The binder covered a surface of ADP-ribose pyrophosphatase, from Actinomycetes, made of short strands, the loops adjoining them and one side of a helix. Small hydrophobic side chains and exposed backbone lay there among many acidic residues. The structures came from a model and the effects on binding were calculated from them, so neither was measured.

The target sequence was: MDGSDDRTYEVTDSERAYDGVVASVRMDTVVMPGGETATREVVEHMGGVGIVAVNAAGEVCLIRQYRHPMGERLWEVPAGLRDVAGEAPQETASRELEEEASLRAGRLDRLVTLATSPGFSTEVVHVFLATDLSDTPKQTREHEESEIEIDWVALSTAVERVLSGQIVNAIAVAGVLAASHRLGMS

The starting design, a 70-residue minibinder with three helices, was: PSKGELMTLEEFKEFLKEYMERNYGPPPPMMLQKMKNFAKLFYKLSNGKVDVDVATKAAILFRRIRKQLV

Predicted complex (target, then binder):
């Protein structure tokens, strides 16, 4: 295994071009094969998890929320940021499922991993399949439960919505299709 | 409350760090940087009028912002 094609290219300089509340952009000077350098813009992201929750009736939990960069509300699956140091992705998935959908999973299986936009972003999302669901007794105390809408639809219906372009969130698209494949429902 | 002392920016940054750690676990380095950036902006927009009640509302707002990132 000659590692020249498998190696991370050397970064000889890295400069923060933008550092906001949401977005961070760095400019890397990268040594390319052959020894010349190139500049790459990198949008930094901590990574995330997504959760495809399927109940005993074969229905998947979809949530809907406003996504300003798209200018509209999108149908998605529960998702959250990997924002706790030392927390494994599976632990993040359990926590986010409780927070966003008030659900606990008796079983949580890794489903797919996504590099969502690798041409410019470091974002990686780990998607899990959650089954053996129960409602949590957790009481929200936050003044603002943003206007997240929750809907349960048959997994086959969710697949149809993905394929017809009604679901366009990448995590939801990949997660619903992968869950359908895993569970033999397509 | 209102009779609580106003925080300096550095005290507000520390408040946010402690609040987030206590309620949501230790933030990784990138999140700590985002918390600092948020604190600076919020403090400026509030004209430095940040007591414990305002700082708590700011922490809750910051938590909602992280919901937008995935």
């Amino acid at each position: 295994m000659d590692g020249s094609d498998d190696r991370t290219y050397e970064v000889t300089d890295s400069e923060r071009a933008y550092d906001g509340v949401v977005a961070s952009v760095r400019m890397d000077t990268v040594v390319m094969p052959g020894g010349e350098t190139a500049t790459r813009e990198v949008v930094e992201h901590m990574g995330g998890v997504g959760i495809v929750a399927v109940n005993a009736a074969g229905e998947v939990c979809l949530i809907r929320q406003y996504r300003h960069p798209m200018g509209e509300r999108l149908w998605e699956v529960p998702a959250g940021l990997r924002d706790v140091a030392g927390e494994a992705p599976q632990e993040t998935a359990s926590r986010e499922l409780e927070e966003e959908a008030s659900l606990r999973a008796g079983r949580l299986d890794r489903l797919v991993t996504l590099a969502t936009s690798p041409g410019f972003s470091t974002e990686v999302v780990h998607v899990f399949l959650a089954t053996d669901l129960s409602d949590t007794p957790k009481q929200t105390r936050e003044h603002e439960e943003s206007e997240i809408e929750i809907d349960w639809v048959a997994l086959s219906t969710a697949v149809e919505r993905v394929l017809s372009g009604q679901i366009v969130n990448a995590i939801a698209v990949a997660g619903v299709l992968a869950a359908s494949h895993r569970l033999g429902m397509s | 409350p209102s009779k609580g002392e106003l925080m300096t920016l550095e005290e507000f940054k520390e408040f946010l760090k402690e609040y987030m750690e206590r309620n949501y676990g230790p933030p990784p380095p990138m999140m700590l940087q985002k918390m600092k950036n948020f604190a600076k902006l919020f403090y400026k927009l509030s004209n430095g009028k940040v007591d414990v009640d305002v700082a708590t509302k700011a922490a809750i707002l910051f938590r909602r912002i992280r919901k937008q990132l995935v």

Each candidate was compared with the parent sequence, the best design up to that point. All replacements were in the binder.

The first candidate was N37M/L69K. In the second helix, N37 had hydrogen-bonded to target D19 and G20, while L69, near the C-terminus, had rested against target V22 and L81. The pair was computed to be unfavorable. M37 touched target D19 without the hydrogen bonds, and K69 kept the leucine's contacts but brought a charge among hydrophobic neighbors. Either change could have been responsible.

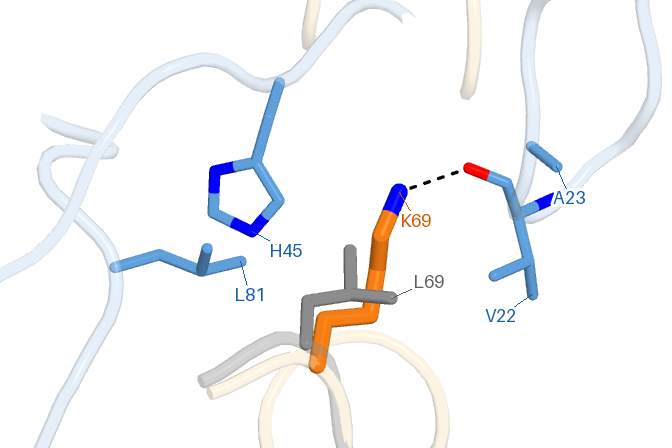
L69K is shown with target V22, A23, H45 and L81, with the old side chain gray, the new one orange and target residues blue. The close-ups each come from a single predicted structure, whose polar contacts are dashed; only those that persist from model to model count as bonds in the text.

P26Y/P28D altered the loop after the first helix, where P26 had met target A85 and P28 had lain along target D83, V84 and A85. Predicted stability was essentially unchanged. Y26 kept a backbone hydrogen bond to target A85 and D28 formed one to target D83, which may have offset the reduced packing.

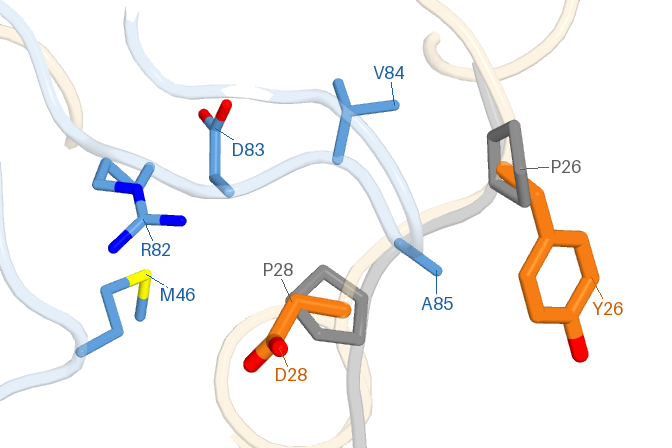
P26Y/P28D is shown with target D83, V84 and A85.

In K67N/Q68E, K67 had formed salt bridges with target E96, E99 and E100, and Q68 had made a backbone hydrogen bond with target R67. These replacements were predicted to destabilize the complex. N67 retained no salt bridge, and E68 only grazed the target. Removing a positive charge from a cluster of glutamates was the likely cost.

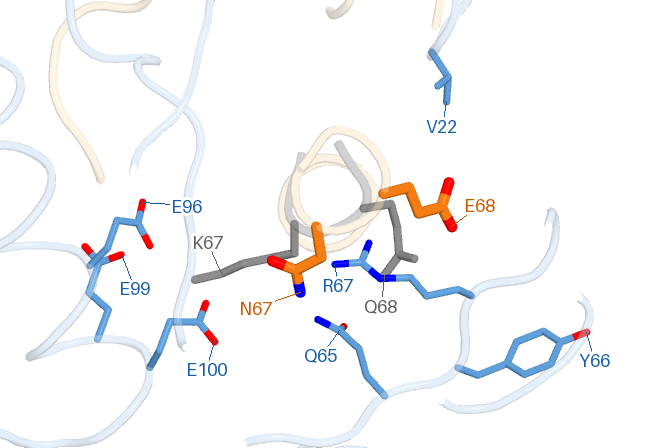
K67N/Q68E is shown with target R67, E96, E99 and E100.

R64K/Q68E combined the same replacement of Q68 with one at R64, which had no persistent target contact. The computed effect was neutral. K64 also stayed clear of the target, and E68 merely brushed target R67. This tolerance pointed to K67N as the cause of the preceding loss.

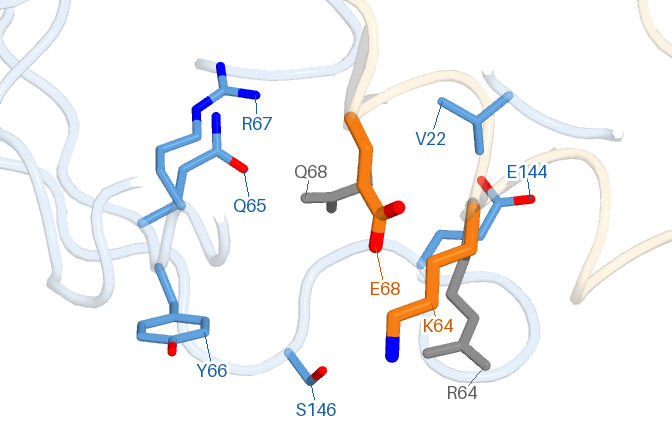
R64K/Q68E is shown with target Q65, Y66 and R67.

P28T/Q33R replaced the proline lying along target D83 to A85 and a glutamine that scarcely reached target D19. The candidate was predicted to stabilize the complex and became the parent sequence. T28 preserved the packing and added a backbone hydrogen bond to target D83, which threonine, unlike proline, has an amide hydrogen to donate. R33 formed salt bridges with target D19 and E44, despite the nearby positive charge of target R16. Both plausibly helped, although D28 had made a similar backbone bond without a net gain.

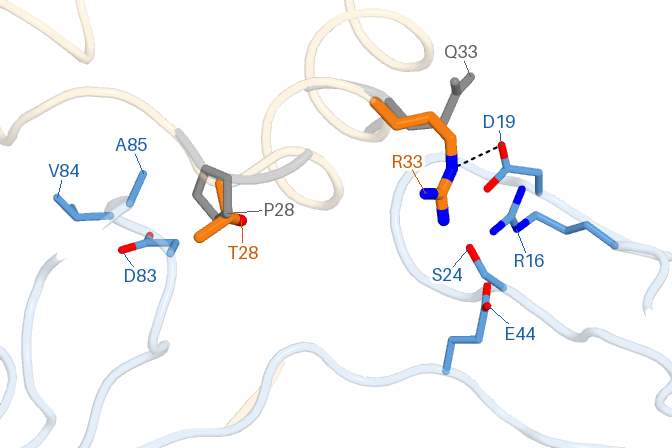
P28T/Q33R is shown with target R16, D19, E44, D83, V84 and A85.

R33T/K34H changed that arginine and its neighbor. K34 had paired with target D19, hydrogen-bonded to target S24 and the backbone of G20 and A23, and leaned on target V21. The result was computed to be strongly unfavorable. T33 only touched target D19, while H34 lay against target V21 to A23 and kept the bond to S24. Neither formed a salt bridge, and binder N37 lost its bond to target D19, suggesting that this acidic site needed long, positive side chains.

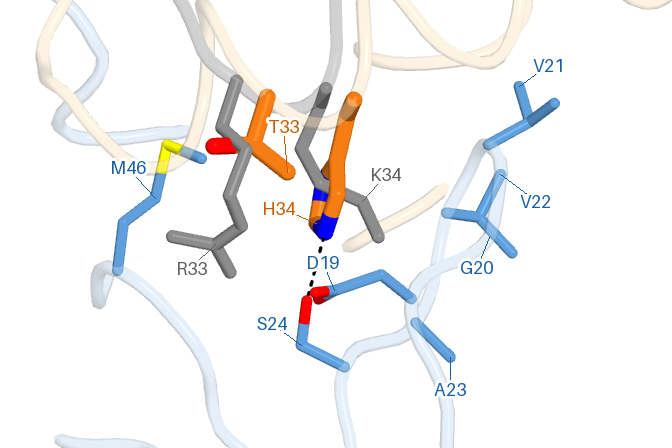
R33T/K34H is shown with target D19, G20, V21, A23 and S24.

K34N/I60Q replaced the same lysine, along with an isoleucine that had no lasting target contact. The calculation predicted destabilization. N34 retained only packing against target V21, and Q60 stayed away from the target. Asparagine was probably too short, as well as uncharged, to sustain the lysine's polar network.

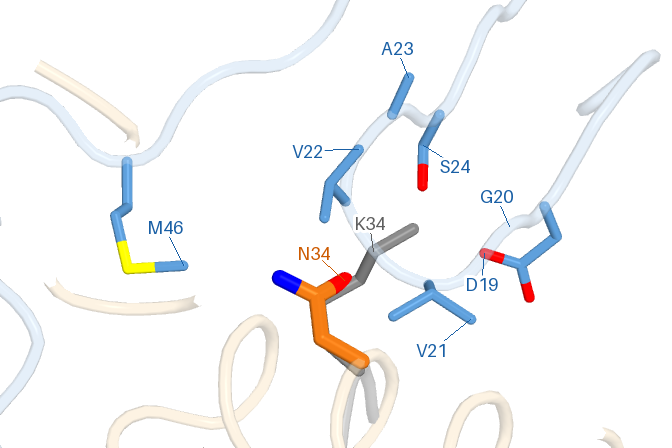
K34N is shown with target D19, G20, V21, A23 and S24.

In M31D/K34N, that replacement of the lysine was joined by one at M31, which had sat against target M46 and D83. A large destabilization was predicted. N34 reached the backbone of target G20 and V21 but made no salt bridge, and D31 touched only target M46. The greater loss than with K34N/I60Q suggested that a carboxylate was poorly suited to a site between a methionine and an aspartate.

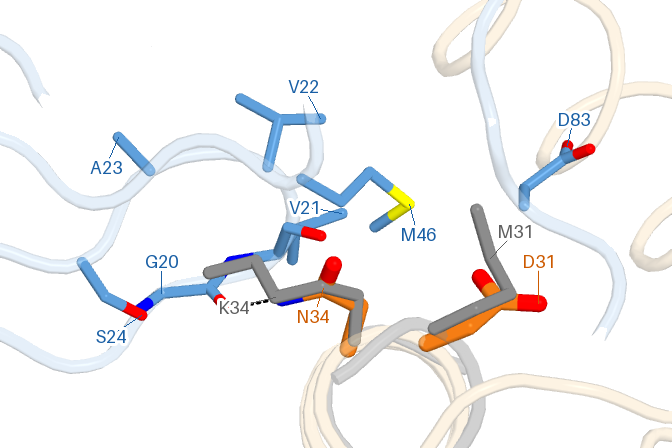
M31D/K34N is shown with target G20, V21, M46 and D83.

I60S/Q68F involved two residues of the third helix, I60 without steady contact and Q68 bonded through backbone to target R67. It was computed to be neither favorable nor unfavorable. S60 remained apart and F68 skimmed target V22 and R67, so neither side chain appeared to contribute much.

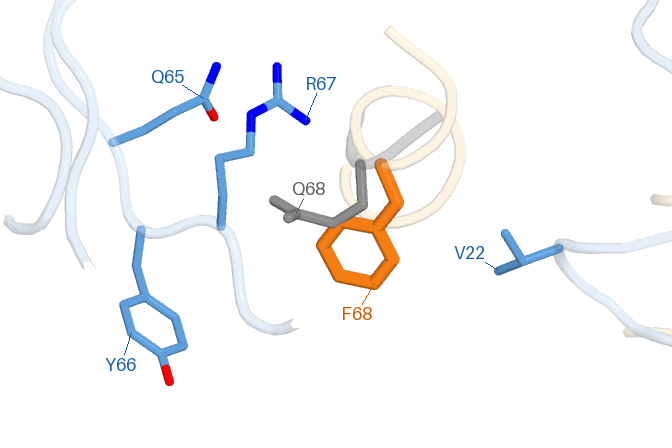
Q68F is shown with target V22, Y66 and R67.

R66Y/V70F replaced an arginine that had paired with target D83 and touched L81, and the terminal valine, which had nestled against target A79, G80 and L81. The combination was computed to be unfavorable. Y66 exchanged the salt bridge for contacts with target V21 and M46, and F70 extended to target H45, G48, V125 and I171. The wider packing may not have compensated for the lost charge pair, or the rings may have been too bulky.

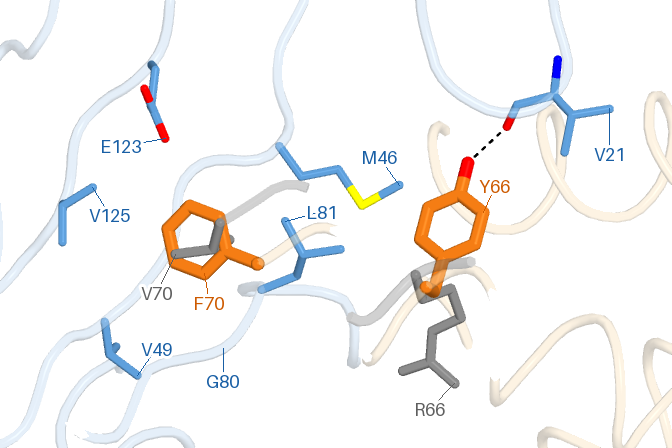
R66Y/V70F is shown with target V21, M46, G80, L81 and V125.

For M31F/R33M, the original contacts were those of M31 with target M46 and D83 and the salt bridges of R33 with target D19 and E44. The complex was predicted to be destabilized. F31 kept the methionine's partners, whereas M33 lay against target R16 and D19 without charge pairing. The missing salt bridges were the likelier cause, consistent with R33T/K34H.

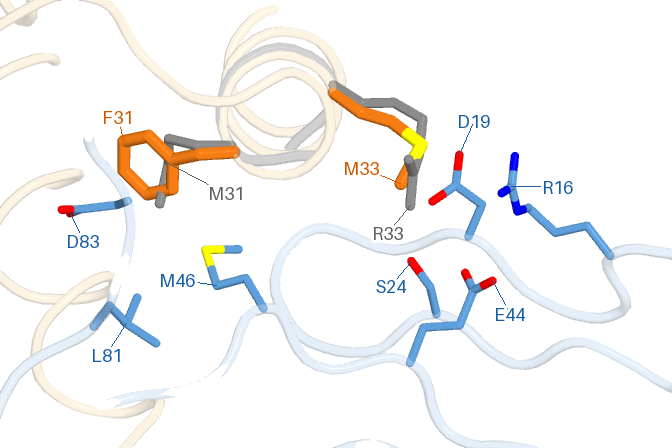
M31F/R33M is shown with target R16, D19, E44, M46 and D83.

G25Y/R66K changed a loop glycine that lightly touched target V84 and the arginine paired with target D83. The computed effect was unfavorable. Y25 rested on target V84 and R95, and K66 kept the salt bridge, but binder M20 and Y24 lost contacts present in the parent sequence. A bulky residue in place of glycine may have disturbed the loop and the adjoining helix.

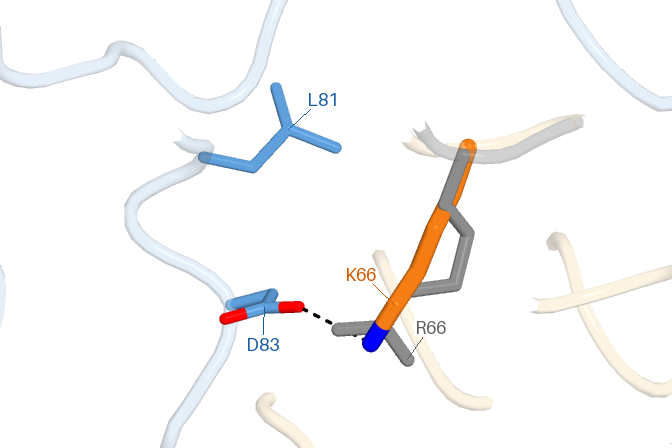
R66K is shown with target L81 and D83.

In M30S/Q68L, M30 had spanned target E44, H45 and M46, while Q68 had offered its backbone bond to target R67. This candidate was predicted to destabilize the complex. S30 reached only target M46, and L68 made glancing contacts. Since position 68 had tolerated both glutamate and phenylalanine, shortening the methionine was the probable cause.

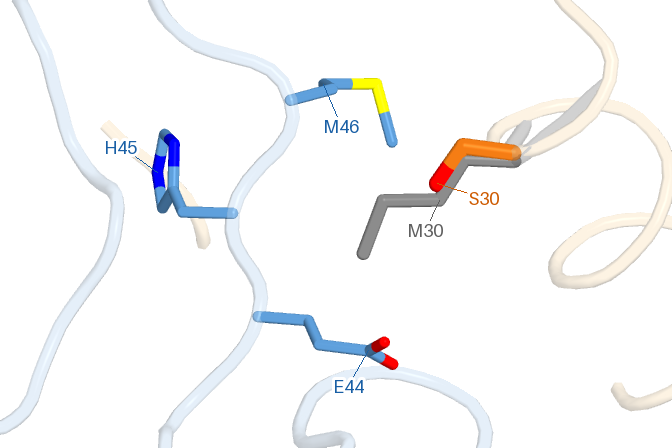
M30S is shown with target E44, H45 and M46.

Y19R/M20F lay in the first helix, where Y19 had no regular target contact and M20 had rested on target D83 and V84. It was computed to be favorable and was carried forward as the parent sequence. R19 formed a new salt bridge with target E142, and F20 covered the same residues as the methionine. The added charge pair and a more rigid hydrophobic side chain could each have contributed.

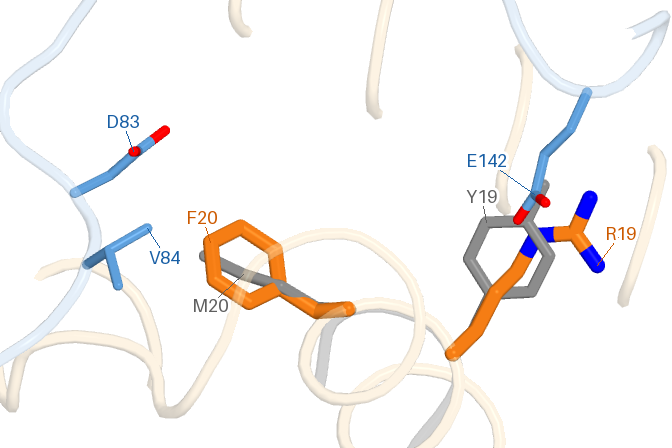
Y19R/M20F is shown with target D83, V84 and E142.

R66K/Q68E revisited the arginine paired with target D83 and the glutamine bonded to target R67. No appreciable change in stability was predicted, and the parent sequence was retained. K66 preserved the salt bridge and E68 the backbone bond. Lysine thus seemed adequate at position 66, implicating G25Y in the earlier loss with G25Y/R66K.

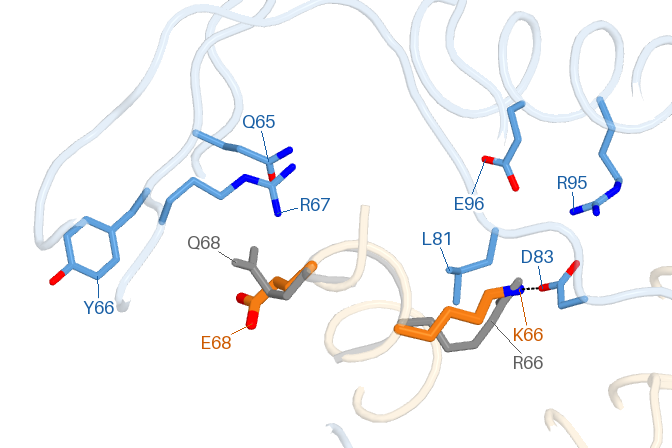
R66K/Q68E is shown with target R67, L81, D83 and R95.

The best design overall carried Y19R/M20F/P28T/Q33R and was computed to be far more favorable than the start, with a confidently modelled interface.

Its sequence was: PSKGELMTLEEFKEFLKERFERNYGPPTPMMLRKMKNFAKLFYKLSNGKVDVDVATKAAILFRRIRKQLV

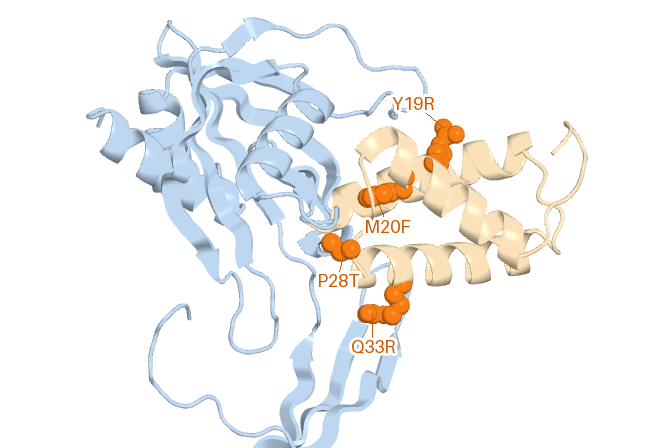
The whole final complex is shown with the target pale blue, the binder pale orange and side chains differing from the start as orange spheres.

Taken together, the predictions favored long, positive binder side chains facing the target's acids: R33 and K34 at target D19, with R33 also reaching E44; arginine or lysine at position 66 against target D83; K67 at target E96 and E100; and R19 at target E142. They also favored hydrophobic bulk at binder positions 20, 30 and 31, over target V84 and M46, and a loop whose backbone bonded to target D83 and A85. Binder G25, N37, L69 and V70 were best left in place, while positions 60, 64 and 68 appeared permissive. Because replacements came in pairs, these assignments remained inferences. The changes to avoid, by the same predictions, were removing charge from the salt bridges, shortening M30, placing an acid at position 31, and adding aromatic packing at the expense of an existing charge pair.